Engineer: The target is the flagellar protein FliJ from Nevskiaceae: MNARSTRLQPLQQLASLREDEALRSLAGSERQAAEQAARLRELQRYIEDYSNAMPAQATPALLGNRHAFLARLREAEAYQRRAVEQAQASSEVERARYLLKRRDSGTLEQLAASYRAQERAQAERRSQKELDEIALRRAPTPL

The starting nanobody, numbered sequentially along the chain, is: QVQLQESGGGLVQAGGSLRLSCAASGNTSSIILMGWYRQAPGKEREFVAAILRDGSTDYADSVKGRFTISRDNAKNTVYLQMNSLKPEDTAVYYCASNGRRYWGQGTQVTVSS

This is the structural model for those sequences.
Amino acid sequence: MNARSTRLQPLQQLASLREDEALRSLAGSERQAAEQAARLRELQRYIEDYSNAMPAQATPALLGNRHAFLARLREAEAYQRRAVEQAQASSEVERARYLLKRRDSGTLEQLAASYRAQERAQAERRSQKELDEIALRRAPTPL
Amino acid sequence: QVQLQESGGGLVQAGGSLRLSCAASGNTSSIILMGWYRQAPGKEREFVAAILRDGSTDYADSVKGRFTISRDNAKNTVYLQMNSLKPEDTAVYYCASNGRRYWGQGTQVTVSS
Repeated sequence: MNARSTRLQPLQQLASLREDEALRSLAGSERQAAEQAARLRELQRYIEDYSNAMPAQATPALLGNRHAFLARLREAEAYQRRAVEQAQASSEVERARYLLKRRDSGTLEQLAASYRAQERAQAERRSQKELDEIALRRAPTPL
Repeated sequence: QVQLQESGGGLVQAGGSLRLSCAASGNTSSIILMGWYRQAPGKEREFVAAILRDGSTDYADSVKGRFTISRDNAKNTVYLQMNSLKPEDTAVYYCASNGRRYWGQGTQVTVSS
């Protein structure tokens, strides 16, 4: 007997595998985004310290050299900001993909649960009918 | 995470030369900026030199013209070539990366008169 709930099992298994795959992909993308953000934060801290460490008696040549190097640091920061934005955007795409897979799995679980409830109710009615028939055969003859 | 190991320190006469090395290991692709700092006895740690990934460099005024920072990307190693050494260059030299989050253990440089 192939119950409707049993026929859903291959679809549920496939949806669960796809959900698990999407979850792992999301976790990887979140780790990458966190790594890029950490690189940016470290660079920003250095730039802040570098900017604040201006000598009290700076010559024009010293100021020119520091200004040029600070410009290079800010270029590296801009590049790293774009890397962070790209990693965050990729992670948002992966999150949306995972939520769709989770929804698919949940829909199949709700459908399978509904079929199991219907199947139990039918089995219960058949079992009660059999018990009623047995009780009628054993009932004492009326007086 | 990044580990840094300095080497190349020692005792040298004034006017001499030393080359310090800083080998990086771990997540070295995350390194955007490397620098050298030094701390003499009884003084605060001070900046010596820095190098960006693009090759741009910066030096403290006290070492400009005598010290050269360089980078070997294949070996993940940063060097500090120190020429025309003076007794006032005596210090523990430290390598640091990325906003000075990662530091080496330091290597002693002693310049005798």

Analyst: All structures and binding effects here are computed, and none has been tested experimentally.

Engineer: What does I32V do in the binder's CDR1?

Analyst: It is expected to reduce affinity sharply. Isoleucine packs against the target's L43, while the valine variant has no reliable placement. Valine is only one carbon smaller, and the contacts don't explain so large an effect.

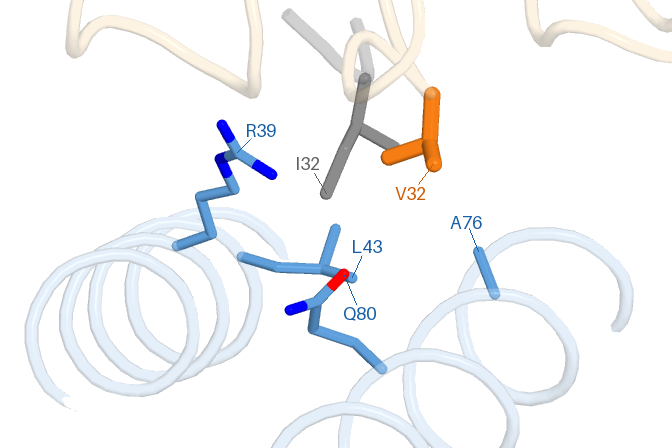
I32V near target R39, L43, A76 and Q80, with the old side chain gray, the new one orange and target residues blue. In every panel, a dashed line is a polar contact in that particular model; a bond that most other predictions lack is treated as absent in the text.

Engineer: And D58F in CDR2, with N98G and R100G in CDR3?

Analyst: That variant ranks far lower. Binder D58 hydrogen-bonds to target Y50 and rests against Y50 and F69, R100 forms a salt bridge with target D49, and N98 grazes target E42. The replacements remove these polar groups and the model cannot settle on a pose, but no single culprit can be named.

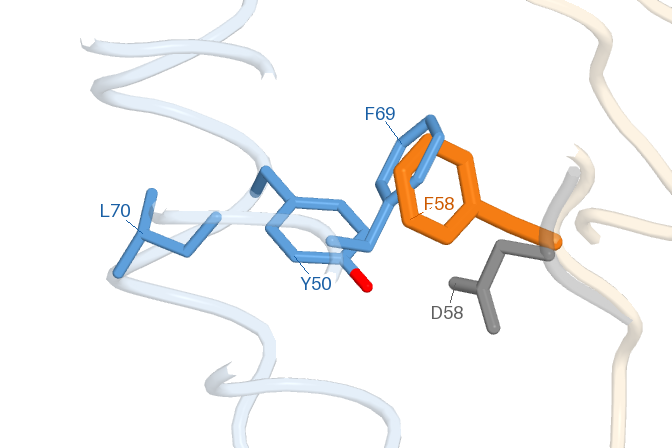
D58F laid onto the earlier pose, near target Y50, F69 and L70.

Engineer: What about D58S alone?

Analyst: It is predicted to weaken binding, and the docking becomes uncertain. Serine can hydrogen-bond, but it is shorter and uncharged, so it may not reproduce aspartate's fit against target Y50 and F69.

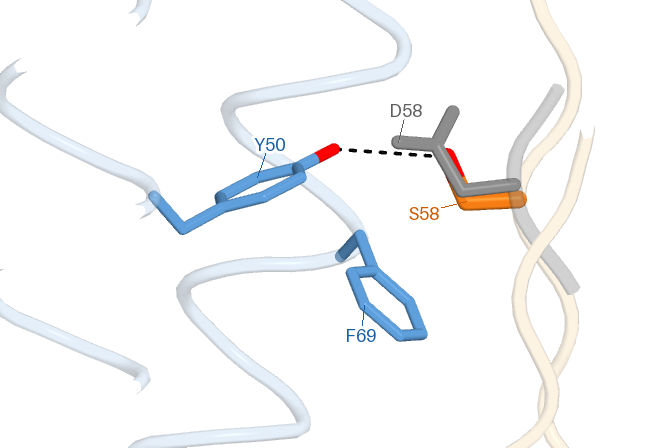
D58S beside target Y50 and F69.

Engineer: How do L33V, T57W and G99Y fare together?

Analyst: They are expected to hurt badly. Binder L33 packs on target Y46, while T57 only brushes target F69, and G99 target E42 and Y46. No dependable pose remains. Shortening the leucine could lose packing, or the new rings could crowd the interface.

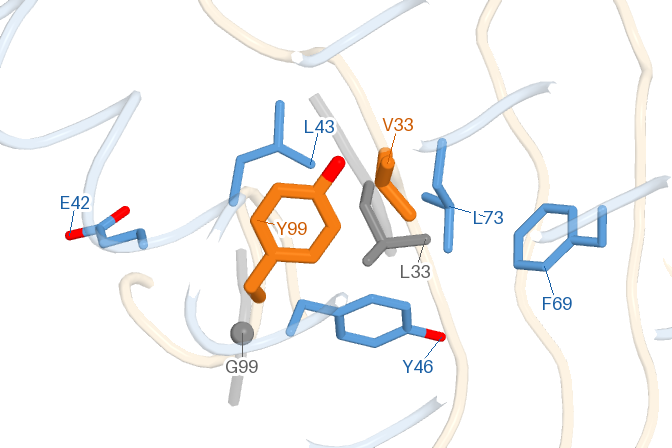
G99Y and L33V among target E42, L43, Y46, F69 and L73.

Engineer: Suppose we combine L33I, S56V and Y102A.

Analyst: That variant is much less likely to bind, by the model, and has no clear placement. Isoleucine moves the branch in the side chain that meets target Y46. Valine lacks the hydroxyl of binder S56, which hydrogen-bonds to target R72 and lies against R72 and F69. Binder Y102 has no steady contact here. The three effects cannot be separated.

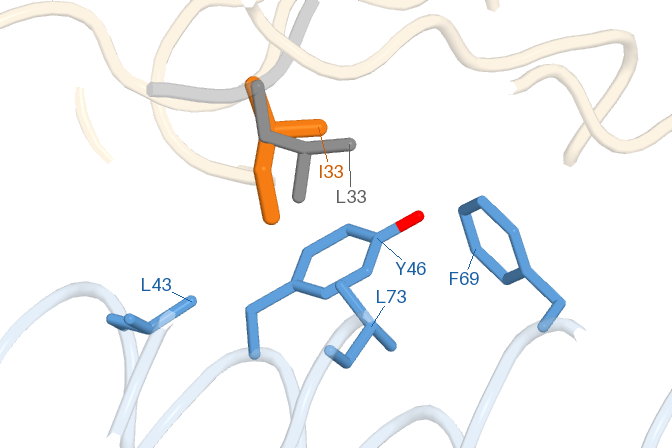
L33I near target L43, Y46, F69 and L73.

Engineer: What happens with D58L?

Analyst: It is predicted to weaken binding greatly, leaving the pose unresolved. Leucine resembles aspartate in shape but cannot hydrogen-bond to target Y50. Taken with serine, this suggests that both polarity and reach matter here.

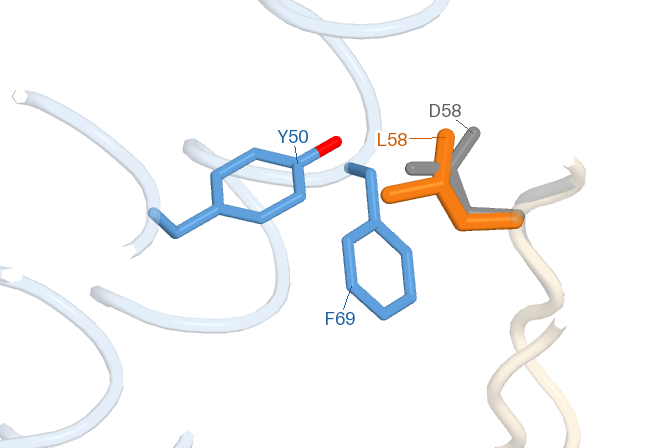
D58L overlaid on the earlier pose, beside target Y50 and F69.

Engineer: And N98D, R100D and R101T in CDR3?

Analyst: The variant ranks far lower, with no trustworthy pose. Binder R100 and R101 form salt bridges with target D49 and E42 respectively, and N98 lies near E42. Removing two positive charges and adding two negative ones plausibly makes the loop repel this acidic patch.

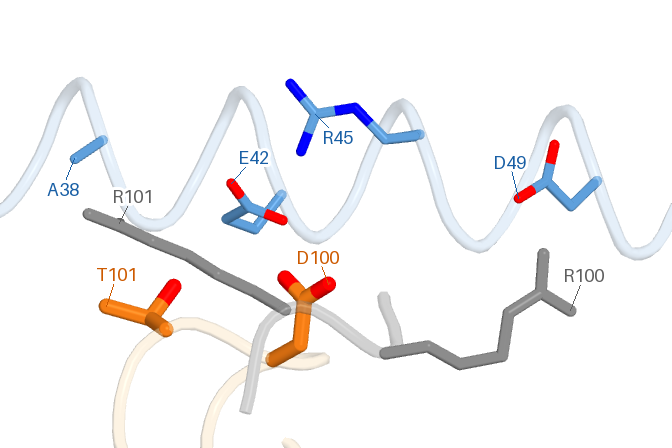
R100D and R101T near target A38, E42, R45 and D49.

Engineer: How does N98Y compare?

Analyst: It is expected to reduce affinity. The asparagine makes only glancing contact with target E42, and the tyrosine variant docks uncertainly. The ring may be too bulky, though the contacts don't establish that.

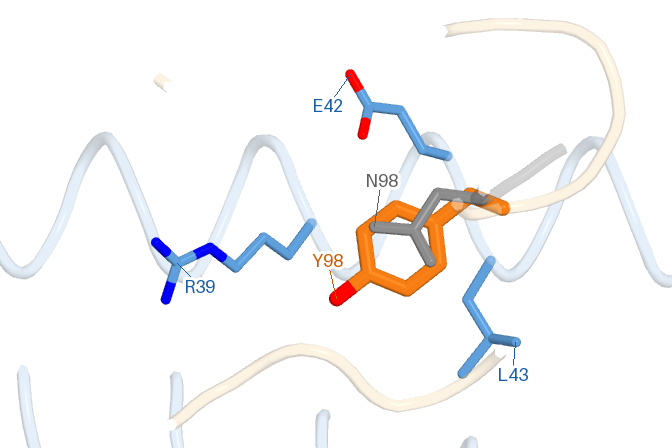
N98Y near target R39, E42 and L43.

Engineer: What about R101K?

Analyst: Predicted binding is essentially unchanged. Lysine keeps both the packing and the salt bridge with target E42, suggesting that either long, positive side chain serves. The working design keeps arginine.

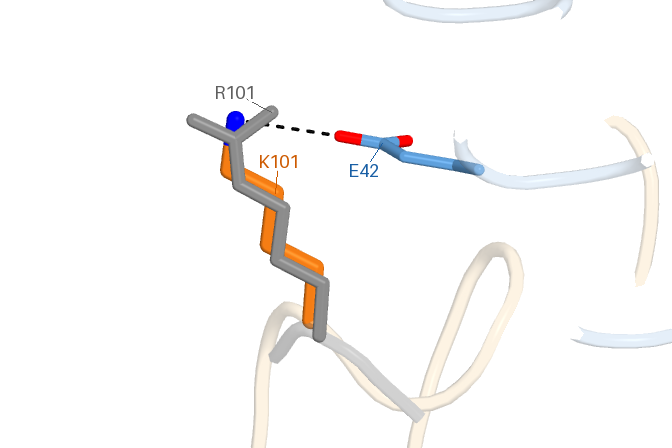
R101K beside target E42.

Engineer: What does L52Y do in CDR2?

Analyst: It is expected to hurt severely. Leucine nestles against target F69, R72 and L73, whereas tyrosine yields no convincing pose. This largely nonpolar spot may lack room for a rigid ring and its hydroxyl.

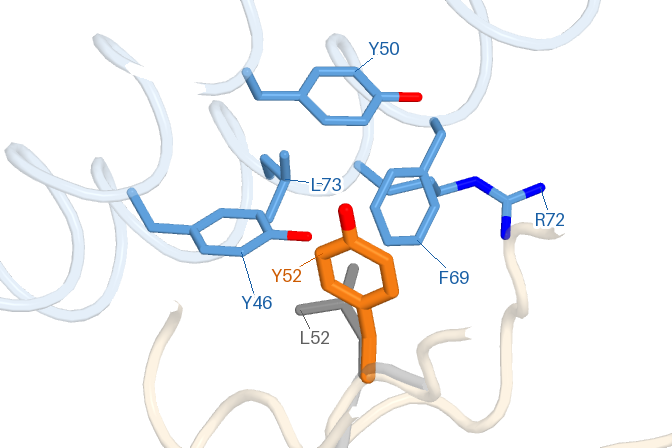
L52Y laid onto the earlier pose, among target Y46, Y50, F69, R72 and L73.

Engineer: And N27D, I32P and Y102T together?

Analyst: They are predicted to strengthen binding, and this variant becomes the working design. Binder position 27 trades a hydrogen bond to target E35 for a salt bridge with target R39, though its new charge sits near the acidic E35. Proline keeps the packing on target L43, and position 102 still has no steady contact.

Elsewhere, binder R53 gains packing on target Y79 and N98 on target R39, while D54 approaches the like-charged target E75. Binder S30 and D61 lose their packing on target R39 and L62. The salt bridge may contribute, but no replacement is isolated.

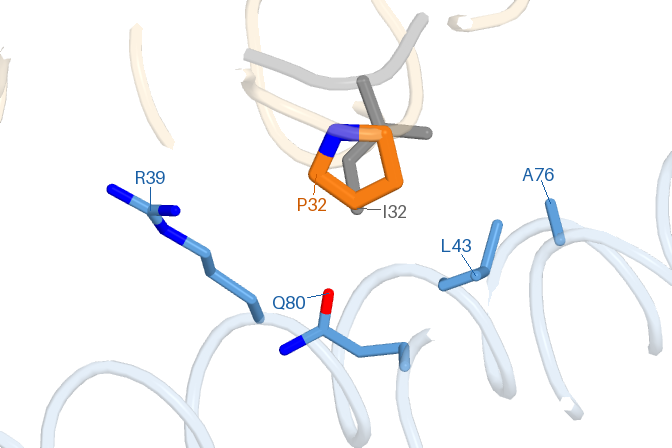
I32P near target R39, L43, A76 and Q80.

Engineer: From that design, what does L33M do?

Analyst: It ranks lower. Leucine now touches both L43 and Y46 on the target, and methionine keeps only Y46. Binder S30 and N98 gain hydrogen bonds to target R39, but these apparently don't make up for losing leucine's fit.

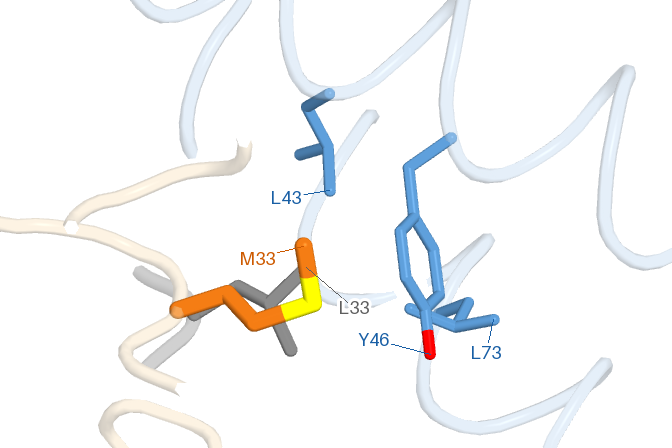
L33M beside target L43, Y46 and L73.

Engineer: How about R53Y, S56D and R100K?

Analyst: The model finds that variant far less likely to bind and cannot place it reliably. Binder R53 hydrogen-bonds to and packs on target Y79, S56 lies against target F69 and R72, and R100 pairs with target D49. Lysine keeps the charge, but the other replacements make CDR2 more negative near target E75. Any of the three could be responsible.

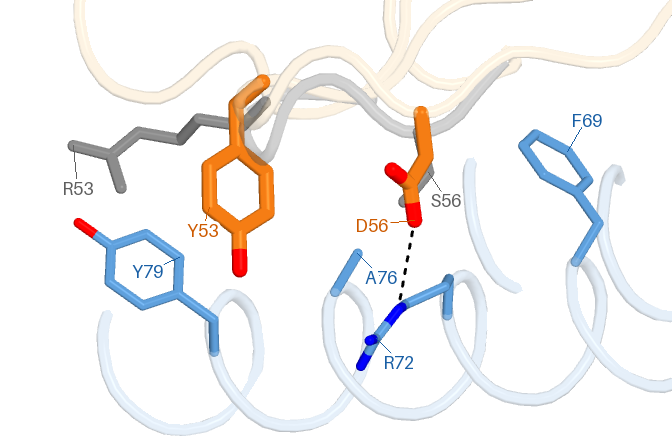
S56D and R53Y near target F69, R72, A76 and Y79.

Engineer: And L33F?

Analyst: It is expected to reduce affinity substantially, with no settled pose. Phenylalanine is hydrophobic too, so the space by target L43 and Y46 seems to select for leucine's particular shape.

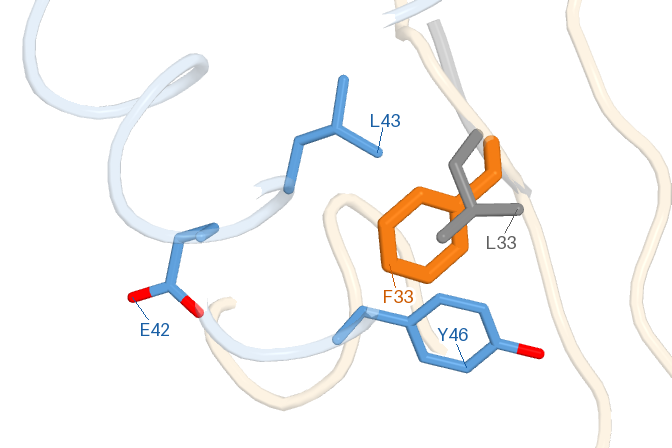
L33F near target E42, L43 and Y46.

Engineer: What comes of D54N in CDR2?

Analyst: It ranks far lower, and the placement becomes unreliable. Binder D54 sits near the like-charged target E75, so neutralizing it might have brought relief. That contact doesn't explain the result, although attraction to nearby target R72 could matter more.

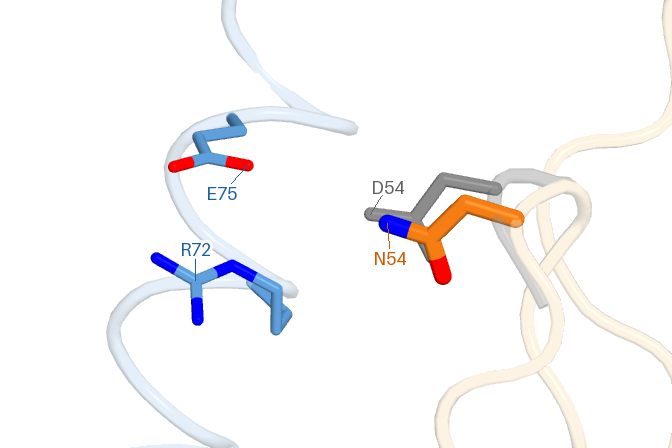
D54N beside target R72 and E75.

Engineer: What about T102Y, restoring the starting residue in CDR3?

Analyst: It is expected to enhance affinity and joins the working design. Threonine has no steady contact, but tyrosine now packs on target E35 and hydrogen-bonds to it, probably thanks to its longer reach. Binder N98 loses packing on target E42. This suggests the earlier triple replacement gained despite Y102T.

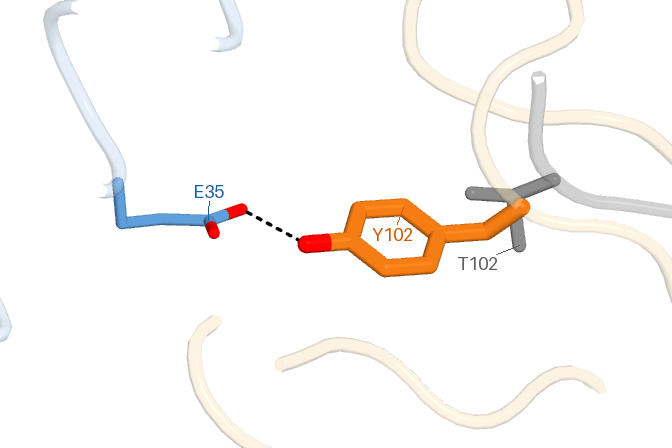
T102Y beside target E35.

Engineer: And P32N in CDR1?

Analyst: That is expected to help, and it is carried forward. Proline packs on target L43, whereas asparagine rests against target A76. Binder D27 gains a hydrogen bond to target Q32, S30 gains one to target R39, and I31 packs on R39. Binder S29 loses a backbone hydrogen bond to R39, and R53 its packing on target Y79. The loop may be settling differently, which would fit with hydrophobicity alone being a poor guide at this position.

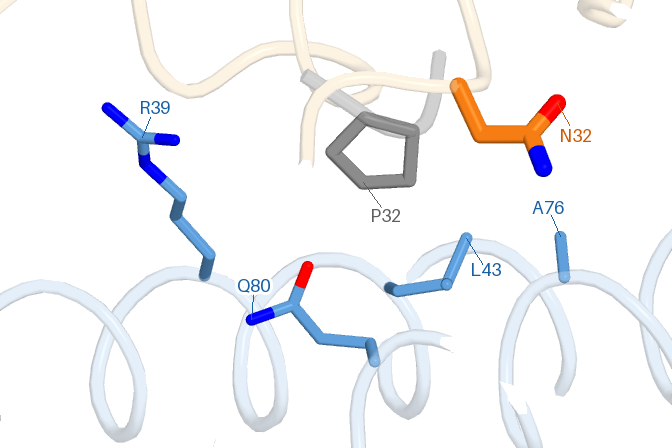
P32N among target R39, L43, A76 and Q80.

Engineer: What do D27N, L33F and D58F do together?

Analyst: They are predicted to weaken binding markedly, leaving no credible pose. Binder D27 hydrogen-bonds to target Q32 and has a backbone hydrogen bond with R39. L33 packs on target Y46 and L73, and D58 on target Y50 and F69. L33F alone was already unfavorable, but its share here is unknown.

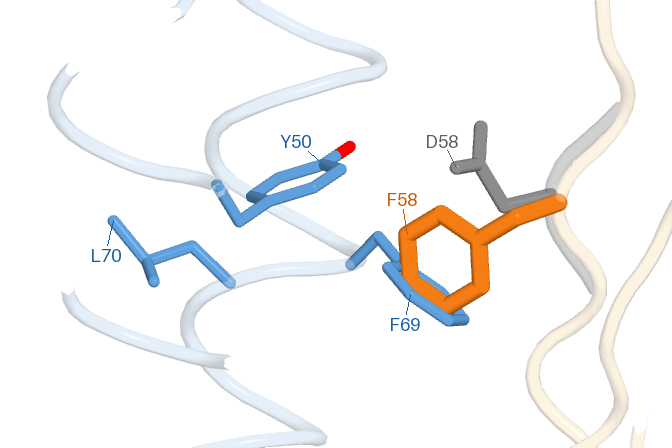
D58F overlaid on the earlier pose, near target Y50, F69 and L70.

Engineer: Which design comes out best?

Analyst: The one carrying N27D and I32N, with Y102 restored. It ranks far higher than the start, and its modeled interface is moderately confident: QVQLQESGGGLVQAGGSLRLSCAASGDTSSINLMGWYRQAPGKEREFVAAILRDGSTDYADSVKGRFTISRDNAKNTVYLQMNSLKPEDTAVYYCASNGRRYWGQGTQVTVSS

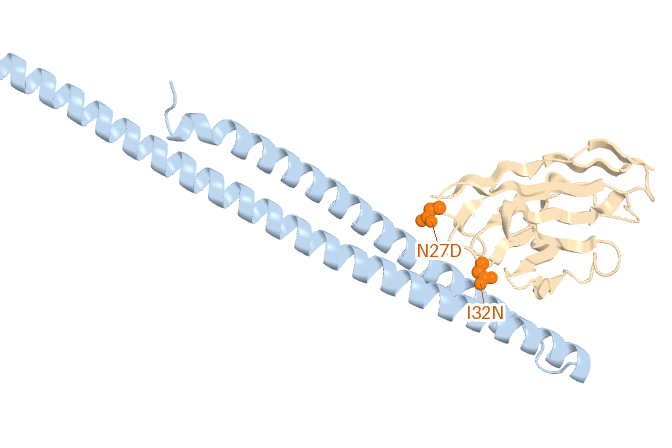
The final complex, with the target pale blue, the binder pale orange and side chains that differ from the start as orange spheres.

Engineer: So what does this target want from a binder?

Analyst: The predictions favor leucine at binder positions 33 and 52, fitted against a helical surface formed by target Y46, F69, R72 and L73. They favor aspartate at 58, against target Y50 and F69, and at 54, which forms a salt bridge with target R72 in the final model.

In CDR3 they favor positive side chains, with R100 pairing with target E42 and D49, and R101 with target E35, while Y102 hydrogen-bonds to E35 and R39. In CDR1 they favor asparagine at 32, with D27 and S30 hydrogen-bonding around target Q32, Q36, R39 and Q80, although D27 was never changed alone.

They disfavor aromatic rings at binder positions 33, 52 and 98, methionine at 33, valine at 32, neutral replacements for D54 or D58, and an acidic CDR3.